# Mutating an antibody against an arginine-rich face of a DNA mismatch repair protein

Arginine is an awkward partner: its charged tip calls for acids or hydrogen-bond acceptors, while its long stem can rest against nonpolar groups. This site, on a Microbacteriaceae DNA mismatch repair protein (possibly just one domain), mixes arginines with hydrophobic strand residues and an acidic loop, so an antibody Fv must sort out where charge and bulk belong. All structures and outcomes here come from computation rather than measurement.

Target: MSRAGLALVRVHDDLWRVTRTDGEVLGYVERFEVVGGLRYRAKRYIARQGRFVAMGDFWGFESAVDCF

Starting Fv: VH: EVQLVQSGAEVKKPGESLRISCKGSGYTFTLYLFEWVRQMPGKGLEWMGDIFLGGSYINYSPSFQGHVTISADKSISTAYLQWSSLKASDTAMYYCAREGPKFFDTPAYWGQGTLVTVSS VL: DIVMTQTPLSLPVTPGEPASISCKSSQSLYNEFLESDLLTWYLQKPGQSPQLLIYWASYRASGVPDRFSGSGSGTDFTLKISRVEAEDVGVYYCQNSNITPLTFGQGTKLEIK

Modelled complex:
């Protein structure tokens, strides 16, 4: 899926890698279950710290992708 | 437009304390890494450490750990570099830098530098 | 600690001619989550703060002229300037941006001969 110069690669059922069309990785979107339905987490990988950090949680997939 | 404005030049004596600052503007401050880089007179760049404002995660170079403290005040989008006891060998230019757009872990925006002179 | 080694340390260049700077790391700089080699190039012009040229080995920073290009992978990286201009004078640094400590190379001083 591509949108506004972004591509989305589904790497797992509940995980998408967000890239620019040239392949540059920007971050990830993760789907998870909460009370009330499914939410989407925009997150980035901080290499120097060896960890993912959340950028925000959203009810809409598109809203999570808009972080990128 | 992202700008990093550092505090002004300092002239200090050995043993004195000092805190210098790096204030950011024009961006959402809590989602970015800041780092401090030292440049001794006539020498190259040295990475001192960094801070991720969103989680207050801090890394130090082994060469500076225990000698400096990196901190931030998120309410005013400001990162700090602090010495409790300066040495003459701390005489240097100190740069802050912020990672680039789209959170790539790469310092794309640099402050103007703060010259610290430590002499008796 | 990852050691970053630049060659040459001094690079006199005739304007209009190409220049090439090598940076070698003591360990791979590849990051699997970002699918990239996290090697950064900077230029520090005389009297100025460093400026970002290339990030993640080969991505040109915004506003950087296309005569600058980065290449390489793993432990071996190269910065090339296709035609050196007078404004390119300064010291070039590579940096490990993958894992702490984020060490810089020693610098390569590019000057007009």
């Amino acid at each position: 899926m591509s949108r506004a110069g972004l591509a989305l690669v589904r790497v797992h059922d509940d995980l998408w890698r967000v890239t620019r069309t040239d392949g540059e990785v920007l971050g990830y979107v993760e789907r998870f279950e909460v009370v009330g339905g499914l939410r989407y987490r925009a997150k980035r990988y901080i290499a120097r710290q060896g960890r993912f950090v959340a950028m925000g949680d959203f009810w809409g997939f598109e809203s999570a992708v808009d972080c990128f | 437009e992202v700008q990093l404005v550092q505090s002004g030049a300092e002239v200090k004596k050995p043993g004195e304390s000092l805190r210098i600052s790096c204030k950011g503007s024009g961006y959402t401050f809590t989602l970015y890494l800041f780092e401090w880089v030292r440049q001794m007179p006539g020498k190259g760049l040295e990475w001192m450490g960094d801070i991720f404002l969103g989680g207050s995660y801090i890394n130090y170079s082994p060469s500076f750990q225990g000698h400096v403290t990196i901190s931030a005040d998120k309410s005013i989008s400001t990162a700090y570099l602090q010495w409790s006891s300066l040495k003459a060998s701390d005489t240097a230019m100190y740069y802050c830098a912020r990672e680039g757009p789209k959170f790539f872990d790469t310092p794309a925006y640099w402050g103007q530098g703060t010259l610290v002179t430590v002499s008796s | 600690d990852i050691v970053m080694t630049q060659t040459p340390l001094s690079l006199p260049v005739t304007p209009g001619e190409p220049a090439s700077i090598s940076c070698k790391s003591s360990q791979s700089l590849y990051n699997e989550f970002l699918e990239s080699d996290l090697l950064t190039w900077y230029l520090q012009k005389p009297g100025q703060s460093p400026q970002l040229l290339i990030y993640w080995a080969s991505y040109r920073a915004s506003g950087v002229p296309d005569r600058f290009s980065g290449s390489g992978s793993g432990t071996d990286f190269t910065l090339k300037i296709s035609r050196v201009e007078a404004e390119d004078v300064g010291v070039y640094y590579c940096q490990n941006s993958n894992i702490t400590p984020l060490t810089f190379g020693q610098g390569t001083k590019l000057e007009i001969k």

Numbering runs sequentially along each chain. Each candidate is built on, and compared with, the best design so far, the incumbent.

## Heavy-chain L31→I and light-chain F33→E

This pairing of CDR-H1 and CDR-L1 mutations is predicted to be severely damaging. Heavy-chain I31 keeps its backbone hydrogen bond to target R44 and adds contact with M55 and F68. Light-chain E33 stays against target Y45 and F52 but loses the backbone bond to Y28. The pose shifts, and heavy-chain F103 releases target R44 and M55. An acid probably suits that aromatic patch poorly, though neither mutation is tested alone.

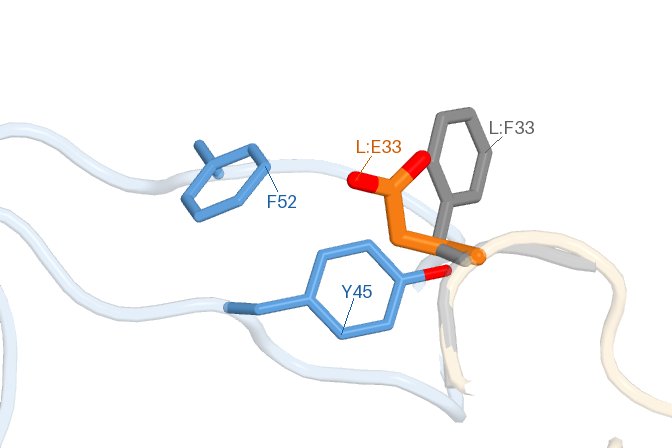
Light-chain F33→E beside target Y45 and F52, with the old binder laid onto the new pose (old side chain gray, new orange, target blue). Dashes in these pictures mark polar contacts in a single prediction; the text goes by what most predictions agree on, which may be fewer bonds.

## Heavy-chain K102→R and F104→R

Two arginines in CDR-H3 are predicted to be advantageous, and this candidate becomes the incumbent. Heavy-chain F104 lay against target R20 and L26, whereas R104 forms a salt bridge with target E24. That pairing plausibly outweighs the like charge that heavy-chain R102 brings near target R20, which the lysine only grazed.

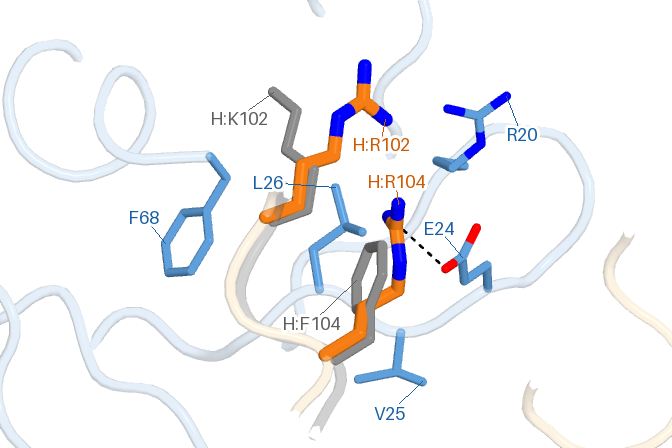
Heavy-chain F104→R and K102→R with target R20, E24, V25, L26 and F68.

## Heavy-chain Y57→F and R102→N

Severe damage is predicted for these CDR-H2 and CDR-H3 mutations. Without its hydroxyl, heavy-chain residue 57 leaves target R51 for I46 and V53, staying beside Q49. Heavy-chain N102 removes the like charge near target R20, yet the light chain loses contacts with target Y45, Y28 and R17. Those distant losses may matter more than the local relief.

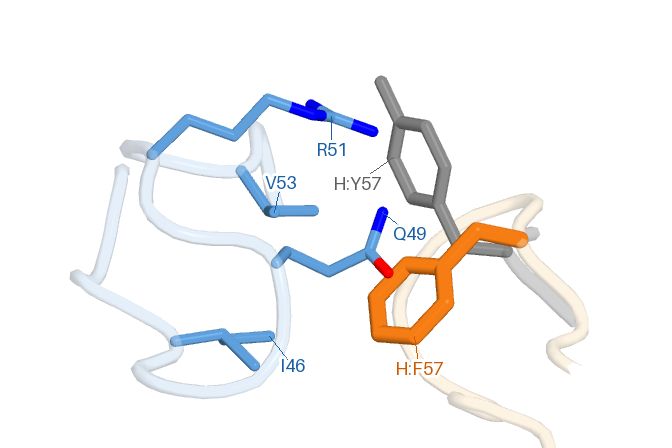
Heavy-chain Y57→F with target I46, Q49, R51 and V53, the old binder laid onto the new pose.

## Heavy-chain Y57→L and D105→M, light-chain L102→Q

Together, these are predicted to be highly damaging. Heavy-chain L57 trades target R51 for V53. In CDR-H3, M105 touches target I46 and A47 but lacks the aspartate's hydrogen bond to the A47 backbone. Light-chain Q102, in CDR-L3, still meets target R48, while heavy-chain L33 and light-chain T100 lose it. The pocket around that arginine seems to loosen.

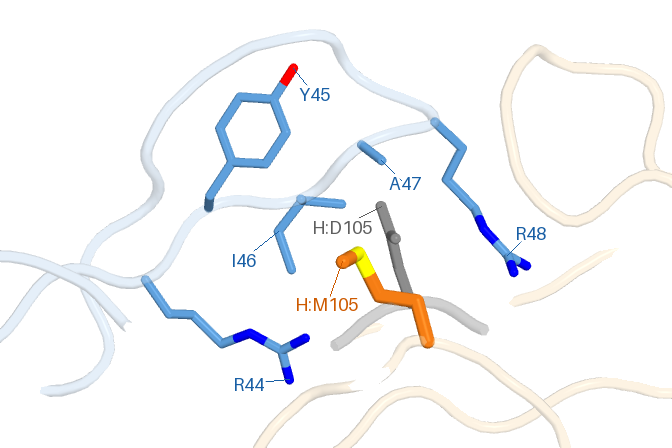
Heavy-chain D105→M with target R44, Y45, I46, A47 and R48.

## Heavy-chain N59→Y and light-chain L102→H

This candidate, too, is predicted to be severely damaging. Heavy-chain residue 59 in CDR-H2 goes from marginal contact to touching target Q49 and hydrogen-bonding to R51. Light-chain H102 adds hydrogen bonds to target R48, but heavy-chain D50 loses its salt bridge there. Neutral bonds may be a poor substitute for that charge pair.

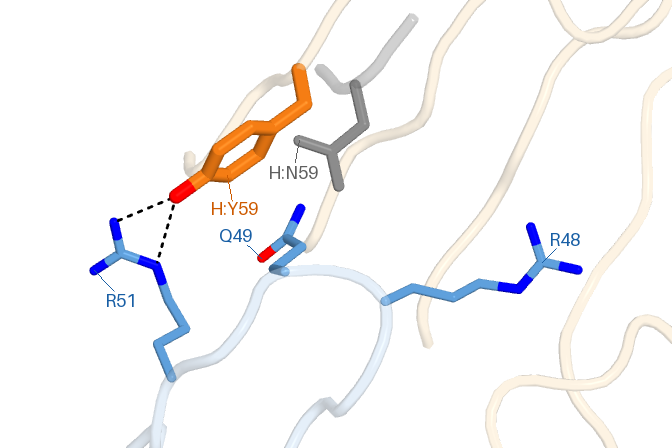
Heavy-chain N59→Y with target R48, Q49 and R51.

## Heavy-chain Y57→N and light-chain W56→R

Replacing these aromatics with polar residues is predicted to be advantageous, so both mutations carry forward. Heavy-chain N57 stays against target Q49 and hydrogen-bonds to R51, which tyrosine merely touched. In CDR-L2, light-chain R56 exchanges tryptophan's contact with target E24 and V25 for a hydrogen bond to the V25 backbone. Either new bond could contribute.

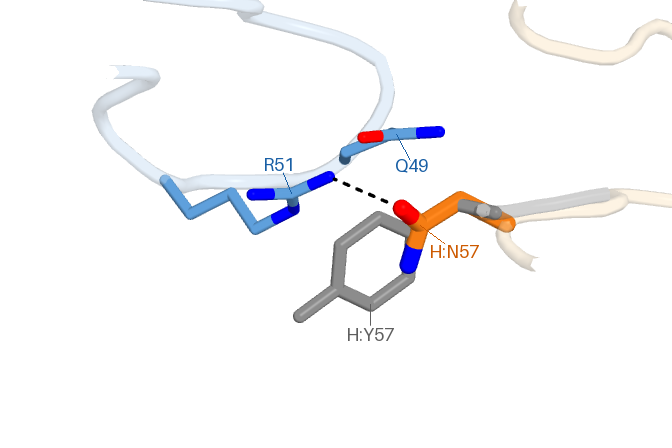
Heavy-chain Y57→N with target Q49 and R51.

## Heavy-chain R102→Y, R104→H and D105→L

Rewriting CDR-H3 this way is predicted to be severely damaging, and no reliable pose emerges. In the incumbent's model, heavy-chain R102 sits near target R20, R104 only brushes R44, and D105 makes a backbone bond to R48. Removing three charged side chains may unsettle the loop, but there are no new contacts to check that against.

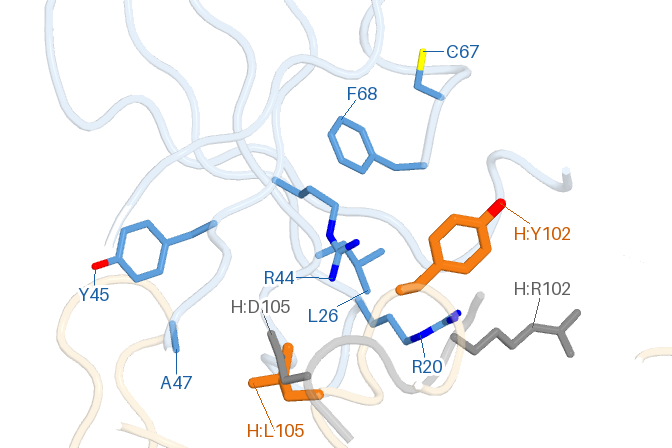
Heavy-chain D105→L and R102→Y laid onto the earlier pose, with target residues including R20, R44, Y45 and A47.

## Heavy-chain F52→L and light-chain Y55→R

The prediction for this pair is damaging, though less drastically. In CDR-H2, the smaller L52 keeps target I46 and gains M55 but leaves Q49 and V53. Light-chain Y55, a framework residue, touched and hydrogen-bonded to target E24; arginine finds no stable partner, and the pose shifts. An opposite charge nearby evidently does not guarantee a salt bridge.

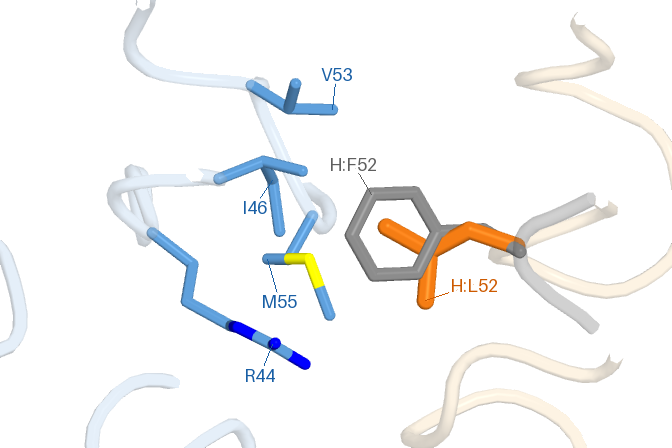
Heavy-chain F52→L with target R44, I46, V53 and M55, the old binder laid onto the new pose.

## Light-chain F33→L and R56→I

These aliphatic replacements are predicted to be highly damaging. Light-chain L33 keeps phenylalanine's contacts with target Y28, Y45 and F52, although neighboring N31 loses Y45. Light-chain I56 rests against target E24 and gives up the V25 backbone bond. The earlier tryptophan lacked that bond too, so the contacts only partly explain the drop.

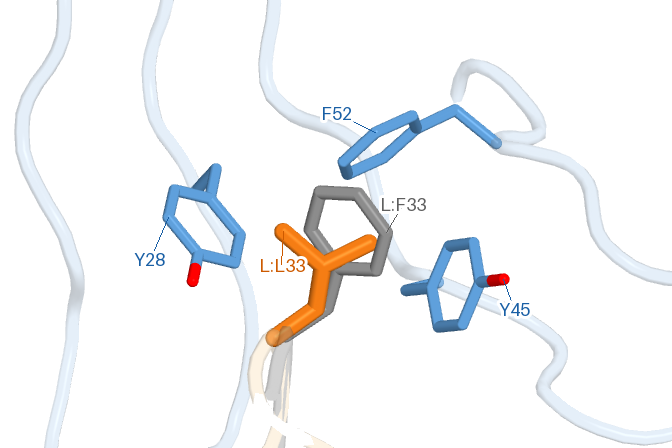
Light-chain F33→L with target Y28, Y45 and F52.

## Heavy-chain L33→Y and E35→Q, light-chain L34→W

This trio is predicted to be severely damaging, leaving the binding mode unresolved. Previously, heavy-chain L33 flanked target R48, heavy-chain E35 formed a salt bridge with it, and light-chain L34 touched target Y45. Neutralizing the acid is one suspect, and crowding by the larger rings is another.

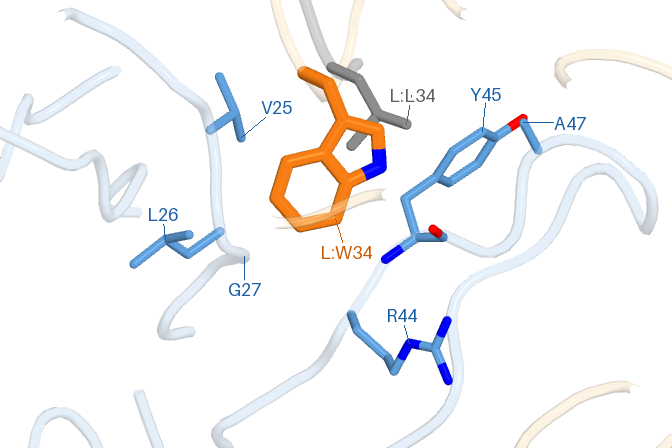
Light-chain L34→W laid onto the earlier pose, with target residues including V25, L26, R44 and Y45.

## Heavy-chain L33→E and light-chain Y59→H

Here the mutations are predicted to be damaging. Heavy-chain E33 keeps contact with target R48, reaches I46 and hydrogen-bonds to Q49, but forms no salt bridge. In CDR-L2, light-chain H59 still touches target E24 without tyrosine's bond to its backbone. That loss, or enclosing an unpaired acid, could be the cost.

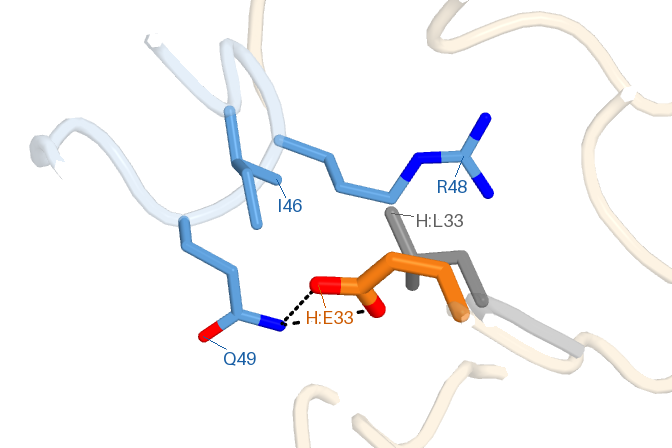
Heavy-chain L33→E with target I46, R48 and Q49.

## Heavy-chain E35→L and light-chain L102→M

Heavy damage is predicted for this combination. Light-chain M102 preserves leucine's contact with target R48, whereas heavy-chain L35 hardly reaches it and cannot form the salt bridge. The missing charge is the likelier cause, consistent with the earlier E35→Q candidate, although contacts with target I46, R51 and Y45 also disappear.

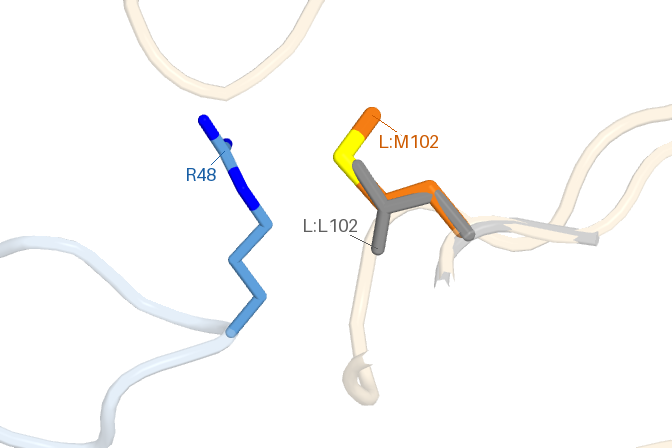
Light-chain L102→M beside target R48, the old binder laid onto the new pose.

## Light-chain Y55→F and L102→K

These mutations are predicted to be severely damaging, with no trustworthy pose. Light-chain F55 lacks the hydroxyl that could bond to target E24, and K102 puts a positive charge where leucine met target R48. Lost bonding and repulsion are both plausible explanations.

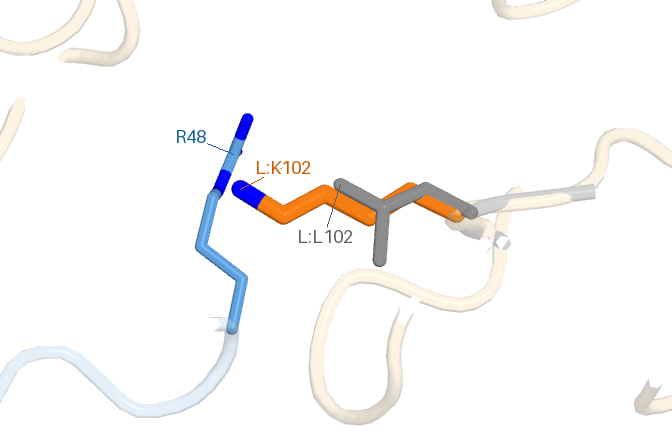
Light-chain L102→K laid onto the earlier pose, beside target R48.

## Heavy-chain Y32→T, L33→F and F103→L

This set is predicted to be advantageous and becomes the incumbent. In CDR-H1, residue 32 has no lasting target contact before or after, while F33 takes over leucine's place against target R48, offering a flat face that can suit arginine. In CDR-H3, F103 had drifted out of contact; L103 touches target R44 and makes a backbone hydrogen bond to it. The credit cannot be divided.

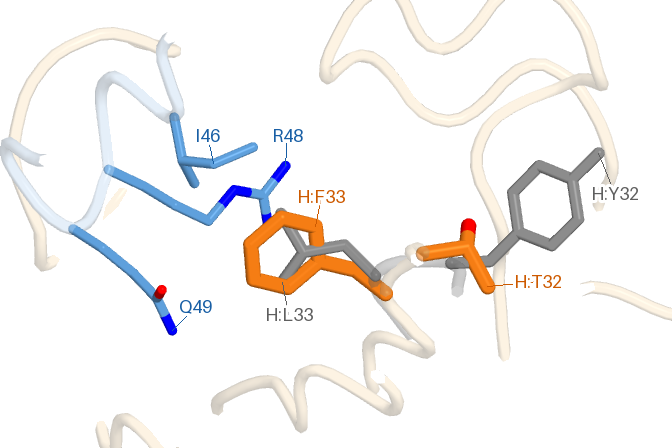
Heavy-chain L33→F and Y32→T with target I46, R48 and Q49.

## Heavy-chain F52→W and light-chain E35→D

The pair is predicted to be tolerated, making no real difference, so the incumbent stays. Heavy-chain W52 extends contact from target V53 to I46 and Q49. In CDR-L1, the shorter D35 loses the salt bridge to target R17 and only skims V25. Gain and loss may cancel.

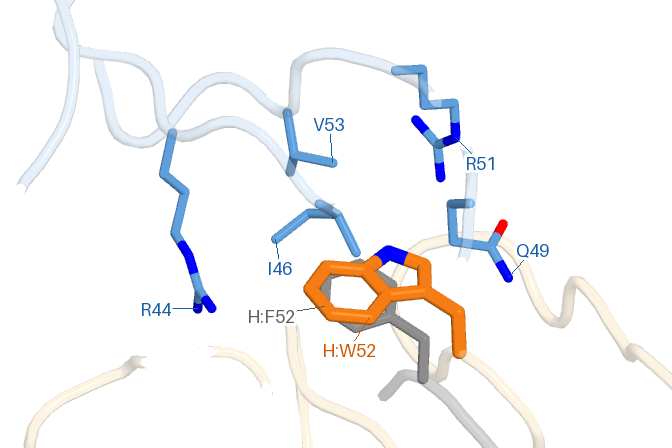
Heavy-chain F52→W with target R44, I46, Q49, R51 and V53.

## What the predictions favor at this site

The best design carries heavy-chain Y32→T, L33→F, Y57→N, K102→R, F103→L and F104→R, plus light-chain W56→R. It has a confidently modelled interface and is predicted to be far better than the start.

Final Fv: VH: EVQLVQSGAEVKKPGESLRISCKGSGYTFTLTFFEWVRQMPGKGLEWMGDIFLGGSNINYSPSFQGHVTISADKSISTAYLQWSSLKASDTAMYYCAREGPRLRDTPAYWGQGTLVTVSS VL: DIVMTQTPLSLPVTPGEPASISCKSSQSLYNEFLESDLLTWYLQKPGQSPQLLIYRASYRASGVPDRFSGSGSGTDFTLKISRVEAEDVGVYYCQNSNITPLTFGQGTKLEIK

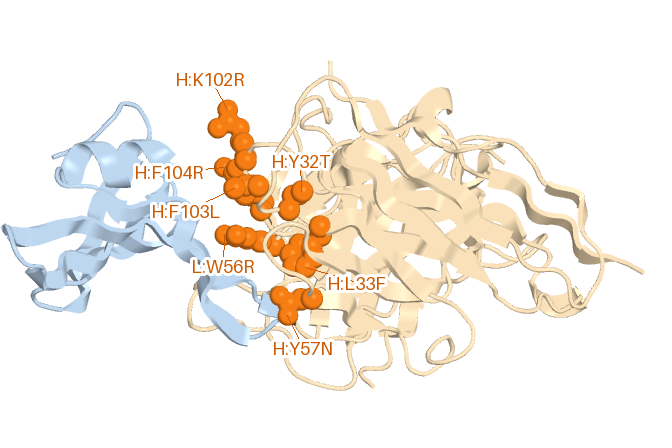
The final complex, target pale blue and binder pale orange, with side chains that differ from the start as orange spheres.

Because mutations came in groups, single-position preferences remain inferences. The predictions favor surrounding target R48 with acids at heavy-chain 35, 50 and 105, lined by heavy-chain F33 and light-chain L102. Target R44 pairs with heavy-chain E99 and the backbone at heavy-chain 31 and 103.

Target Y45 and F52 suit the ring of light-chain F33, and target V53 an aromatic at heavy-chain 52. Target Q49 and R51 suit a small polar residue, heavy-chain N57. The target's E24–V25 loop favors hydrogen-bond donors and positive charge, supplied by light-chain Y55 and R56 and heavy-chain R104.

The models argue against removing the acids around target R48, replacing light-chain L102 beside it, putting charge against the aromatic patch, or giving up the tyrosines facing target E24.